The target was a carrier domain-containing protein, possibly just one domain of it. The site was mostly helical, a hydrophobic patch of methionines and aromatic side chains bordered by polar and acidic residues.

The target sequence: MSLSKDKMRADIAEALEIAPEEITDEANLFDLGLDSMRLMSLVMTWQDEGEEGDLSEIWEHQTFGAWWGVVAAQRAGA

The starting binder, an antibody Fv: VH: QITLKESGPTLVKPTQTLTLTCTFSGFSLSTSSLGISWIRQPPGKALEWLALIWYMGMQVNNPSLKSRLTVTKDTSKNQVVLTMTNMDPVDTATYYCARLGPNLEFDYWGQGTLVTVSS VL: DIQMTQSPSSLSTSVGDRVTITCRASQGISNSLAWYQQKPGKAPKLLIYEASTLQSGVASRFSGSGSGTDFTFTISSLQPEDVATYFCQQSFRLPFTFGQGTKLEIK

The two are predicted to dock like this:
């Protein structure tokens, strides 16, 4: 399954054990409890599932909306 | 026995590209939650994390240097290669490769190699 | 980036003394902190990870505590071989960052 915004939200919510509704575009993922290990595991999961973009910029952002922005920009440039 | 060893040039001129190789043994990057990082230490200064290659090939560069860094692996040779472009005298440091353990700790380190950048 | 600030920057004390070094993170890092020992001309050696877990093969006189932003590293009874620089490293958020180090000497 290719990565969608809804799937990204759901995967993050599952990793953090919170409801997807708590992950607004403005939500700070690190304030919600996302650490490096979970972040690295999520990116690897998405890359293993077929997301081919370079997600190296995701580390520079803290909000869900910005994370989706990295993914969306990669597809626009592909 | 787990070992890592850095190899490459010890003297580089400004603007040149540095290529360093980390040769490791006693573990495999196909094992989950292990990685290899490049970390440097300028003389008398704090360590700076440069880049990581994690199991299944995930790569992360320090954002402050990301345009200059490339990390690749050759699993058949148990090697990880750092390439760093446009070297400058401020990049003079001891360069280490280190294993990233399951708890994101650097549990095994190579001996380090001093790279001097001067004209 | 998460800044790691150590205190003191250097320390001189006697064999047998208790040594305490602190590390403060610029934001919360939970327990994602490691302590290293580095002797001149050598690679760092991991002593403690996850703030308080002693690495295998490390002497029990070394210990760590803390969570959040304030962390403490302790040597219960200083030995001559403990002369080194000690530093912390956070692994909570990329990029991984290190403290500037505390140089420990024996008077």
């Amino acid at each position: 399954m290719s990565l969608s915004k809804d799937k990204m939200r759901a995967d993050i919510a599952e990793a953090l054990e919170i409801a997807p509704e708590e992950i607004t575009d403005e939500a700070n993922l690190f304030d919600l409890g996302l650490d490096s290990m979970r972040l690295m595991s999520l990116v690897m999961t998405w890359q293993d599932e077929g997301e081919e973009g370079d997600l190296s910029e995701i580390w520079e952002h803290q909000t869900f909306g910005a994370w989706w922005g990295v993914v969306a920009a990669q597809r626009a440039g592909a | 026995q787990i070992t890592l060893k850095e190899s490459g040039p010890t003297l580089v001129k400004p603007t040149q590209t540095l290529t360093l190789t980390c040769t490791f043994s006693g573990f495999s990057l196909s094992t989950s939650s292990l990685g290899i990082s490049w970390i440097r230490q300028p003389p008398g200064k704090a360590l700076e994390w440069l880049a990581l290659i994690w199991y299944m090939g995930m790569q992360v560069n320090n954002p402050s240097l990301k345009s200059r860094l490339t990390v690749t692996k050759d699993t058949s040779k148990n090697q990880v290669v750092l390439t760093m472009t446009n070297m400058d005298p401020v990049d003079t440091a001891t360069y280490y490769c280190a294993r990233l353990g399951p708890n994101l700790e650097f549990d095994y380190w190579g001996q380090g190699t001093l790279v001097t950048v001067s004209s | 980036d998460i800044q790691m600030t150590q205190s003191p920057s250097s320390l001189s004390t006697s064999v047998g003394d208790r040594v305490t070094i602190t590390c403060r993170a610029s934001q919360g890092i939970s327990n994602s902190l490691a302590w290293y020992q580095q002797k001149p001309g050598k690679a760092p050696k991991l002593l403690i990870y996850e703030a308080s877990t002693l690495q295998s093969g490390v002497a029990s006189r070394f210990s760590g505590s803390g969570s959040g932003t304030d962390f403490t590293f302790t040597i219960s009874s200083l030995q001559p071989e403990d002369v080194a620089t000690y530093f912390c490293q956070q692994s909570f958020r990329l990029p991984f960052t290190f403290g500037q180090g505390t140089k420990l000497e024996i008077k």

Every structure and every change in binding described here was computed, and none was measured at the bench. Numbering runs sequentially along each chain, not by an antibody scheme. Binder residues are marked VH or VL, and all others belong to the target.

In the starting model, CDR-H2 lay across target Met40, Met44 and Trp59, while VH Leu104 of CDR-H3 rested on Ser36, Met37 and Met40. CDR-L3 held Ser36 through backbone hydrogen bonds, and the framework residue VH Lys66 formed salt bridges with Glu57 and Glu60. Each candidate was built on the best design so far, the working design, and compared with it.

Glutamine in place of VH Met58 was flagged for a possible loss in predicted affinity. The methionine, in CDR-H2, had lain against target Met40, Met44 and Trp59. The glutamine candidate could not be placed reliably, so its contacts were unknown, though a polar amide would plausibly be a poor match for such greasy neighbours. The methionine stayed.

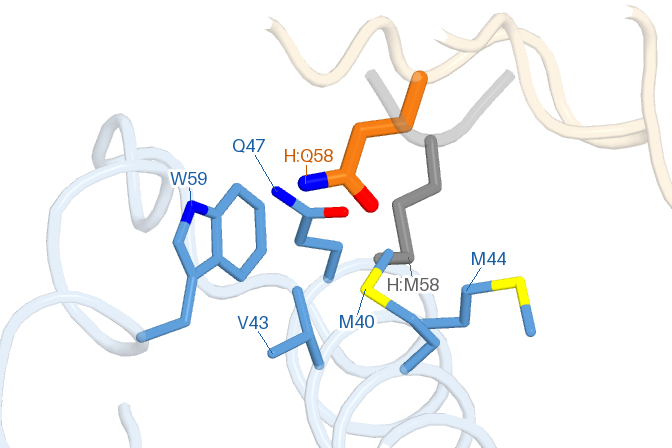
Glutamine (orange) in place of VH Met58 (gray), with target Met40, Val43, Met44, Gln47 and Trp59 in blue. These views use one predicted model apiece and draw its polar contacts as dashes; some don't hold up in repeat predictions, and the text doesn't count them.

The candidate with phenylalanine in place of VL Leu94 showed a gain in computed affinity. The leucine had touched target Trp59 and made a backbone hydrogen bond to Ser36, whereas the ring packed against Ser36, Met40 and Trp59 together. That hydrogen bond went, as did one from VL Arg93 to Ser36 and the contact of VH Pro63 with Glu60. Broader hydrophobic coverage apparently outweighed those losses, and this became the working design.

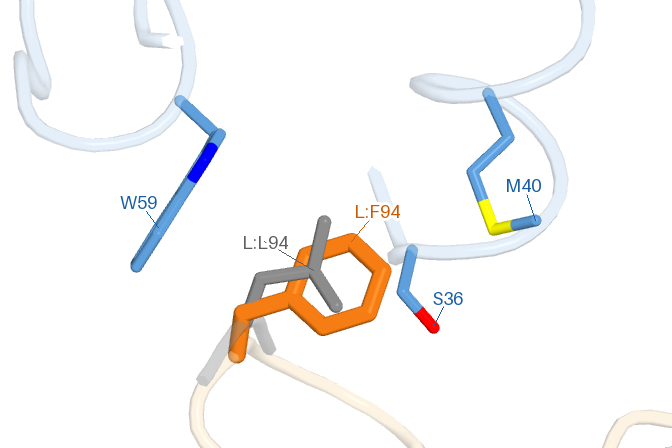
Phenylalanine in place of VL Leu94, with target Ser36, Met40 and Trp59.

Methionine in place of VL Arg93 raised the predicted affinity. Both side chains leaned on target Phe30, so the contacts alone did not explain the gain. An uncharged, flexible chain may sit more comfortably beside that ring, with no guanidinium group to keep hydrated. The swap was carried forward.

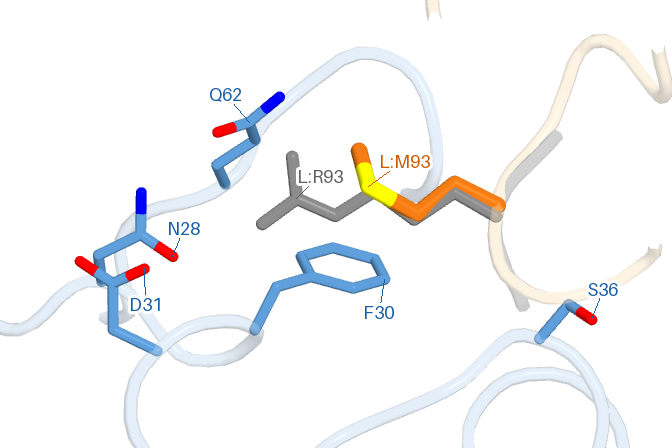
Methionine in place of VL Arg93, with target Phe30, Ser36 and Gln62.

Modelling threonine in place of VL Phe96 suggested poorer binding. The phenylalanine had only grazed target Ser36, and the threonine made no lasting contact. Nearby, VL Ser91 lost its backbone hydrogen bond to Ser36 while VL Phe94 gained one. I would infer that the ring helped to shape CDR-L3 from behind the interface. The phenylalanine was kept.

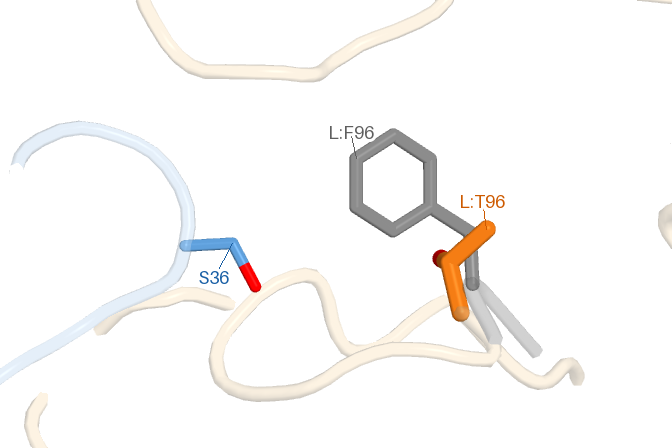
Threonine in place of VL Phe96, with target Ser36.

For leucine in place of VL Pro95, the prediction flagged a possible drop in affinity. The proline's faint contact with target Trp59 disappeared, although VH Met58 picked up that tryptophan. Proline restricts the backbone and often sets the turn of CDR-L3, so the cost may have come from loosening the loop. The swap was dropped.

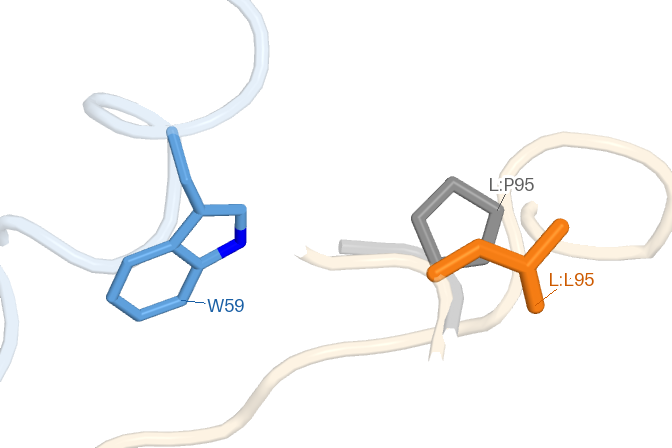
Leucine in place of VL Pro95, with target Trp59.

Assessed against the target, leucine in place of VH Trp54 gave about the same predicted affinity. The indole had covered target Met40 and Met44, and the smaller leucine reached only Met40. A new backbone hydrogen bond from VH Gln59 to Ser56 may have made up the difference, or the extra packing may have been worth little. The working design kept its tryptophan.

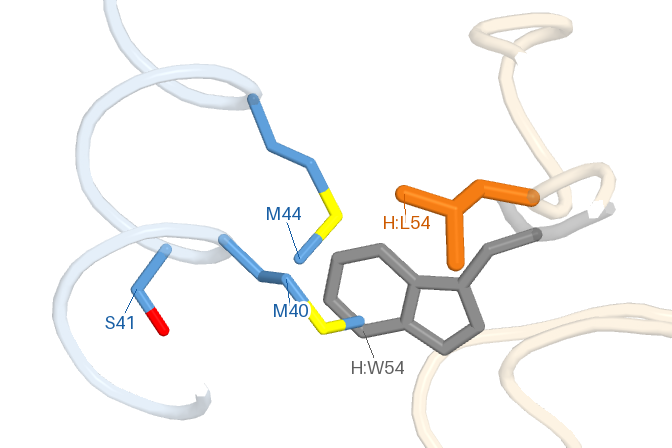
Leucine in place of VH Trp54, with target Met40, Ser41 and Met44.

Arginine in place of VH Tyr55 left the computed affinity essentially unchanged. Where the tyrosine had just brushed target Met44, the arginine packed against it and formed a salt bridge with Asp48. VH Leu52 also gained Met40, and VH Met58 gained Gln47 and Leu55. The added contacts brought no clear benefit, perhaps because a salt bridge often does little more than repay the cost of stripping water from its charges. The tyrosine remained.

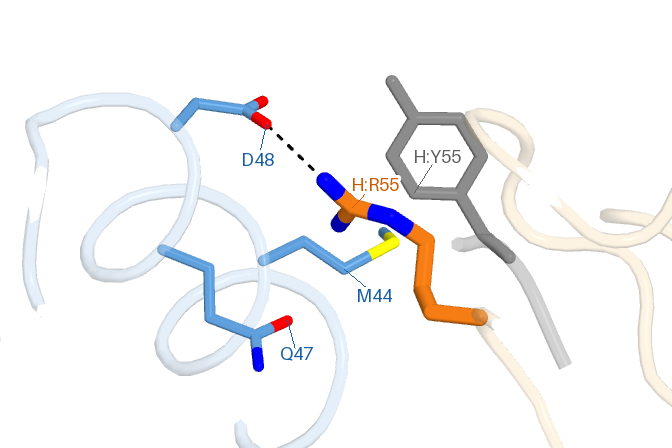
Arginine in place of VH Tyr55, with target Met44, Gln47 and Asp48.

The calculation for leucine in place of VL Met93 suggested much the same binding. Leucine rested on target Phe30 as methionine had, and the backbone hydrogen bond from VH Gln59 to Ser56 appeared here too. The ring seemed to accept either medium-sized hydrophobic partner, and methionine was retained.

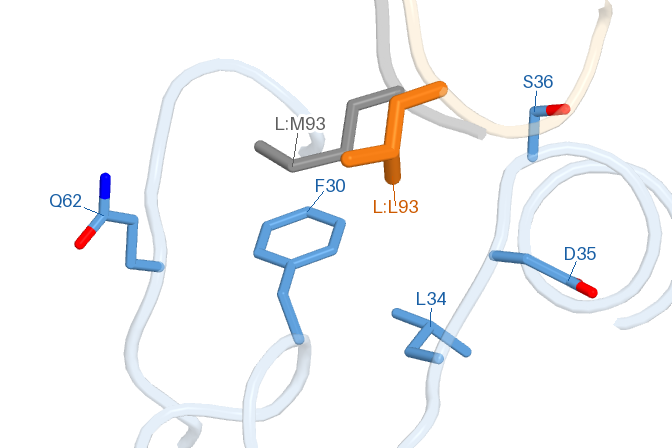
Leucine in place of VL Met93, with target Phe30, Leu34, Asp35, Ser36 and Gln62.

Serine in place of VL Met93 drew a flag for possibly weaker predicted binding. The short, polar side chain gave up target Phe30 and only skimmed Ser36, and a new contact between VH Leu52 and Met40 did not compensate. Taken with arginine and leucine, this implied that the position needed enough length to reach Phe30, preferably without a charge. The swap was set aside.

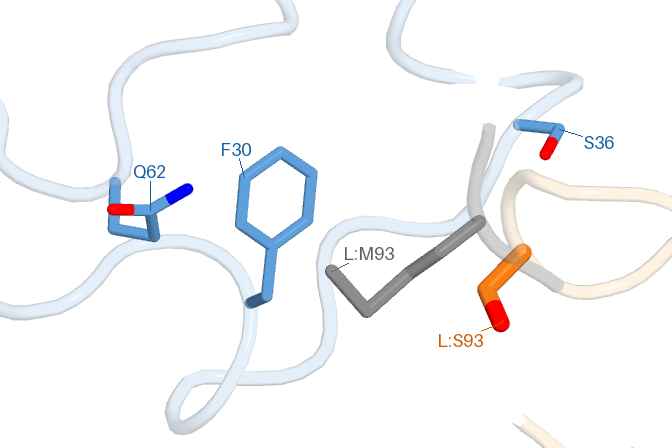
Serine in place of VL Met93, with target Phe30, Ser36 and Gln62.

The candidate carrying asparagine in place of VH Trp54 showed no real change in modelled affinity. Packing against target Met40 and Met44 dwindled to glancing contact, with nothing gained elsewhere. That a small amide could stand in for the indole suggested that the tryptophan contributed less than its size implied. The working design stood.

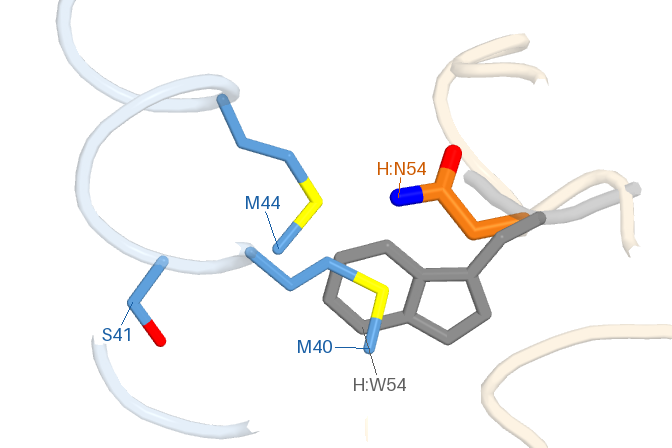
Asparagine in place of VH Trp54, with target Met40, Ser41 and Met44.

Tyrosine in place of VH Trp54 lowered the predicted affinity. It lay against target Met40 and Met44 just as tryptophan had, so the contacts offered no explanation. Nor could lost bulk or added polarity alone be blamed, since leucine and asparagine had been tolerated. Tryptophan stayed.

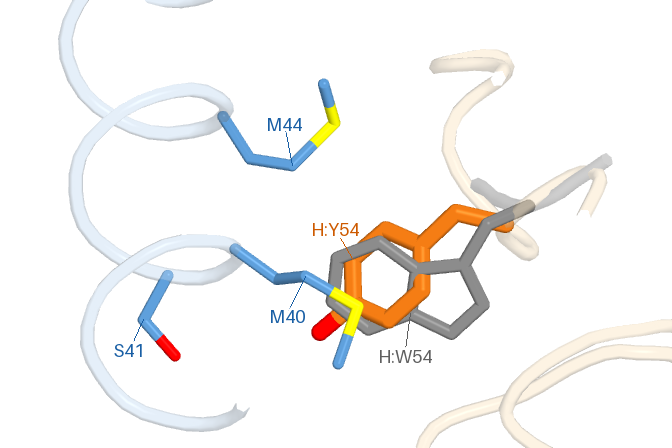
Tyrosine in place of VH Trp54, with target Met40, Ser41 and Met44.

Modelling valine in place of VH Met58 pointed to better binding. In the working design the methionine had touched target Met40 and Val43, while valine engaged Met40, Met44 and Trp59. VH Leu52 gained Met40 and VL Phe94 gained Leu39, though VH Pro63 lost Trp59. A compact, branched side chain has less freedom to lose on binding and may have let the surfaces settle together. This became the working design.

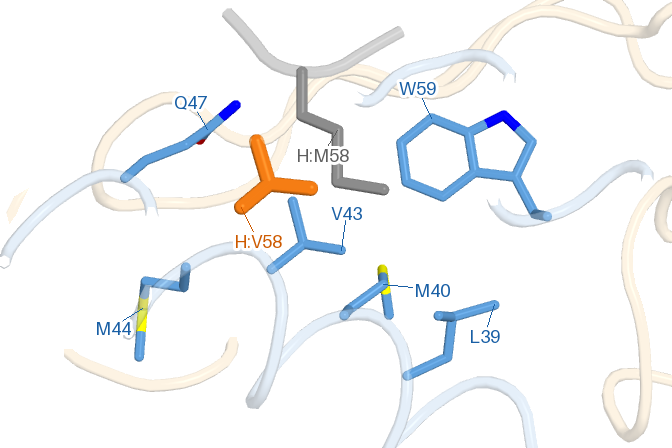
Valine in place of VH Met58, with target Leu39, Met40, Val43, Met44 and Trp59.

Glutamine in place of VH Gly57 was flagged as possibly neutral for predicted affinity. The glycine had scarcely reached target Gln47, whereas glutamine hydrogen-bonded to both Gln47 and Asp48. At this polar edge of the site, the new bonds probably just replaced ones made with water. The glycine was left in.

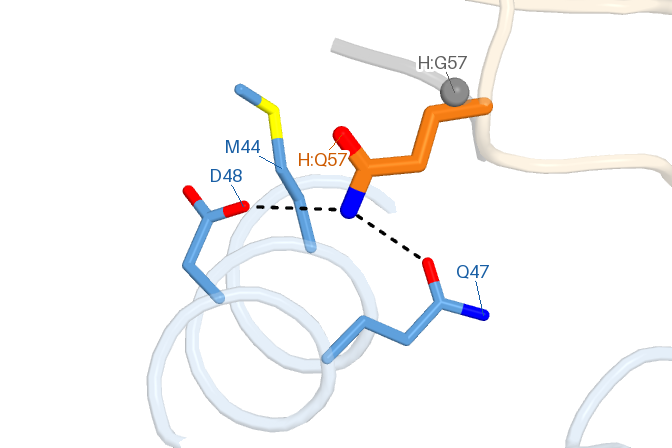
Glutamine in place of VH Gly57, with target Met44, Gln47 and Asp48.

Arginine in place of VH Tyr55, now tried alongside VH Val58, gave a loss in computed affinity. It kept the tyrosine's contact with target Met44 and again paired with Asp48. VH Met56 gained Gln47, VH Gln59 bonded to Ser56 and VH Leu100 reached Met40. However, VH Met56 lost Met44, and VH Val58 lost both Met40 and Met44. A swap that had been neutral earlier now seemed to disturb the packing around the valine, and it was not kept.

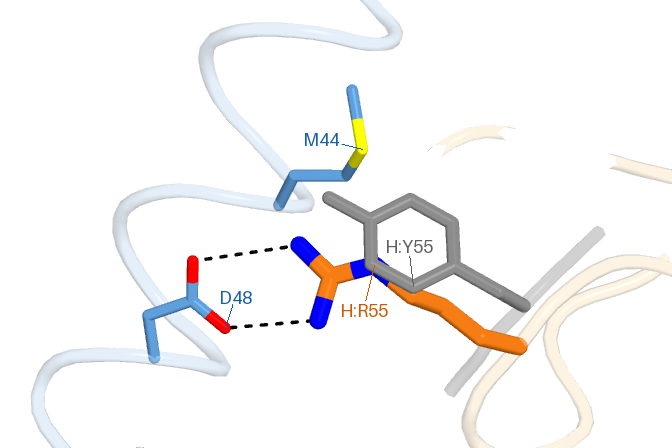
Arginine in place of VH Tyr55, with the old binder laid onto the new pose beside target Met44 and Asp48.

Alanine in place of VH Val58 cut the predicted affinity sharply. Valine had packed against target Met40, Met44 and Trp59, and the lone methyl group held on to none of them. Together with the glutamine and methionine results, this argued for a side chain that was nonpolar and compact, yet big enough to fill the space. Valine remained.

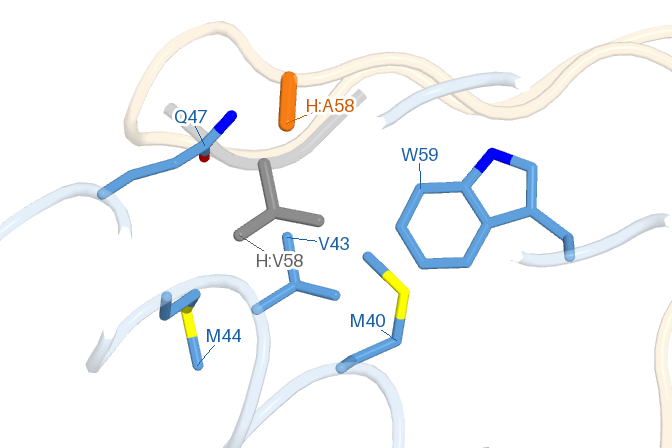
Alanine in place of VH Val58, with target Met40, Val43, Met44 and Trp59.

The calculation for serine in place of VL Phe92 suggested poorer binding. Serine preserved the main-chain hydrogen bond with target Ser36 and added another backbone bond to it, while VH Pro63 regained Trp59. The ring's packing against Phe30 and Asp35 vanished, however, and that coverage was presumably worth more than the extra bond. The phenylalanine was retained.

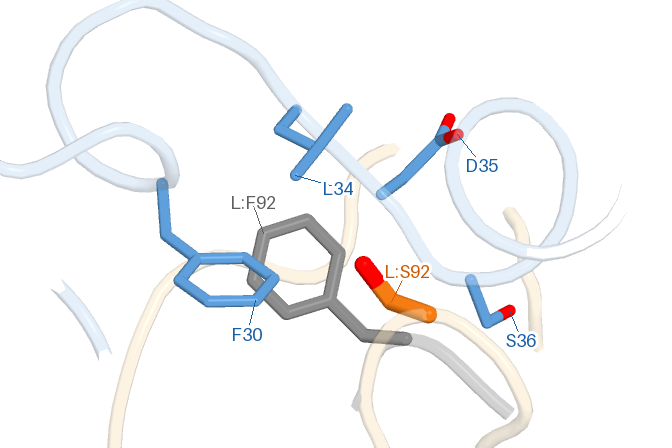
Serine in place of VL Phe92, with target Phe30, Leu34, Asp35 and Ser36.

Histidine in place of VL Ser32 was flagged for a possible gain in predicted affinity. The serine, in CDR-L1, had made no consistent contact, whereas the longer histidine hydrogen-bonded to target Asp35. An imidazole NH is a good donor for a carboxylate, and the bond probably helped because it came without the loss of any other contact. The swap was carried forward.

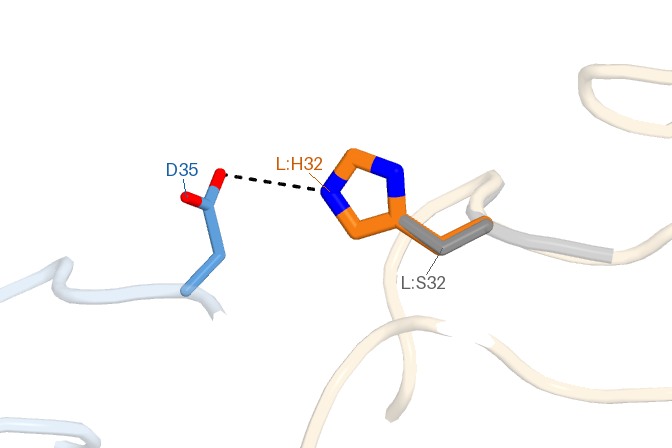
Histidine in place of VL Ser32, with target Asp35.

That candidate was the best overall, combining VH Val58 with VL His32, VL Met93 and VL Phe94. Its interface was modelled with confidence, and it was predicted to bind far better than the starting design.

Its sequence: VH: QITLKESGPTLVKPTQTLTLTCTFSGFSLSTSSLGISWIRQPPGKALEWLALIWYMGVQVNNPSLKSRLTVTKDTSKNQVVLTMTNMDPVDTATYYCARLGPNLEFDYWGQGTLVTVSS VL: DIQMTQSPSSLSTSVGDRVTITCRASQGISNHLAWYQQKPGKAPKLLIYEASTLQSGVASRFSGSGSGTDFTFTISSLQPEDVATYFCQQSFMFPFTFGQGTKLEIK

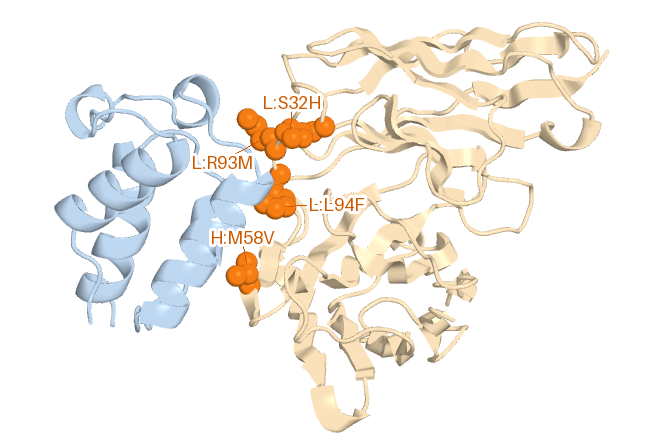
The whole final complex, with the target in pale blue, the binder in pale orange and the side chains that differ from the start as orange spheres.

Above all, the predictions favored well-fitted hydrophobic cover over target Met40, Met44 and Trp59. That meant a compact, branched side chain at VH 58 and an aromatic ring at VL 94. Target Phe30 was best served by phenylalanine at VL 92 and methionine or leucine at VL 93, and Asp35 by a hydrogen-bond donor at VL 32 long enough to reach it. The CDR-L3 backbone held Ser36, apparently supported by VL Pro95 and VL Phe96. VH Leu52, VH Val60, VH Leu104 and the salt-bridging VH Lys66 also lined the final interface, but were never varied.

The predictions disfavored small or polar residues at VH 58, VL 92 and VL 93, and the swaps tried at the two loop-supporting positions. VH 54 tolerated leucine and asparagine but, for no evident reason, not tyrosine. Reaching for target Gln47 and Asp48 with polar side chains brought no predicted benefit, and it came at a cost when the central hydrophobic packing was lost along the way.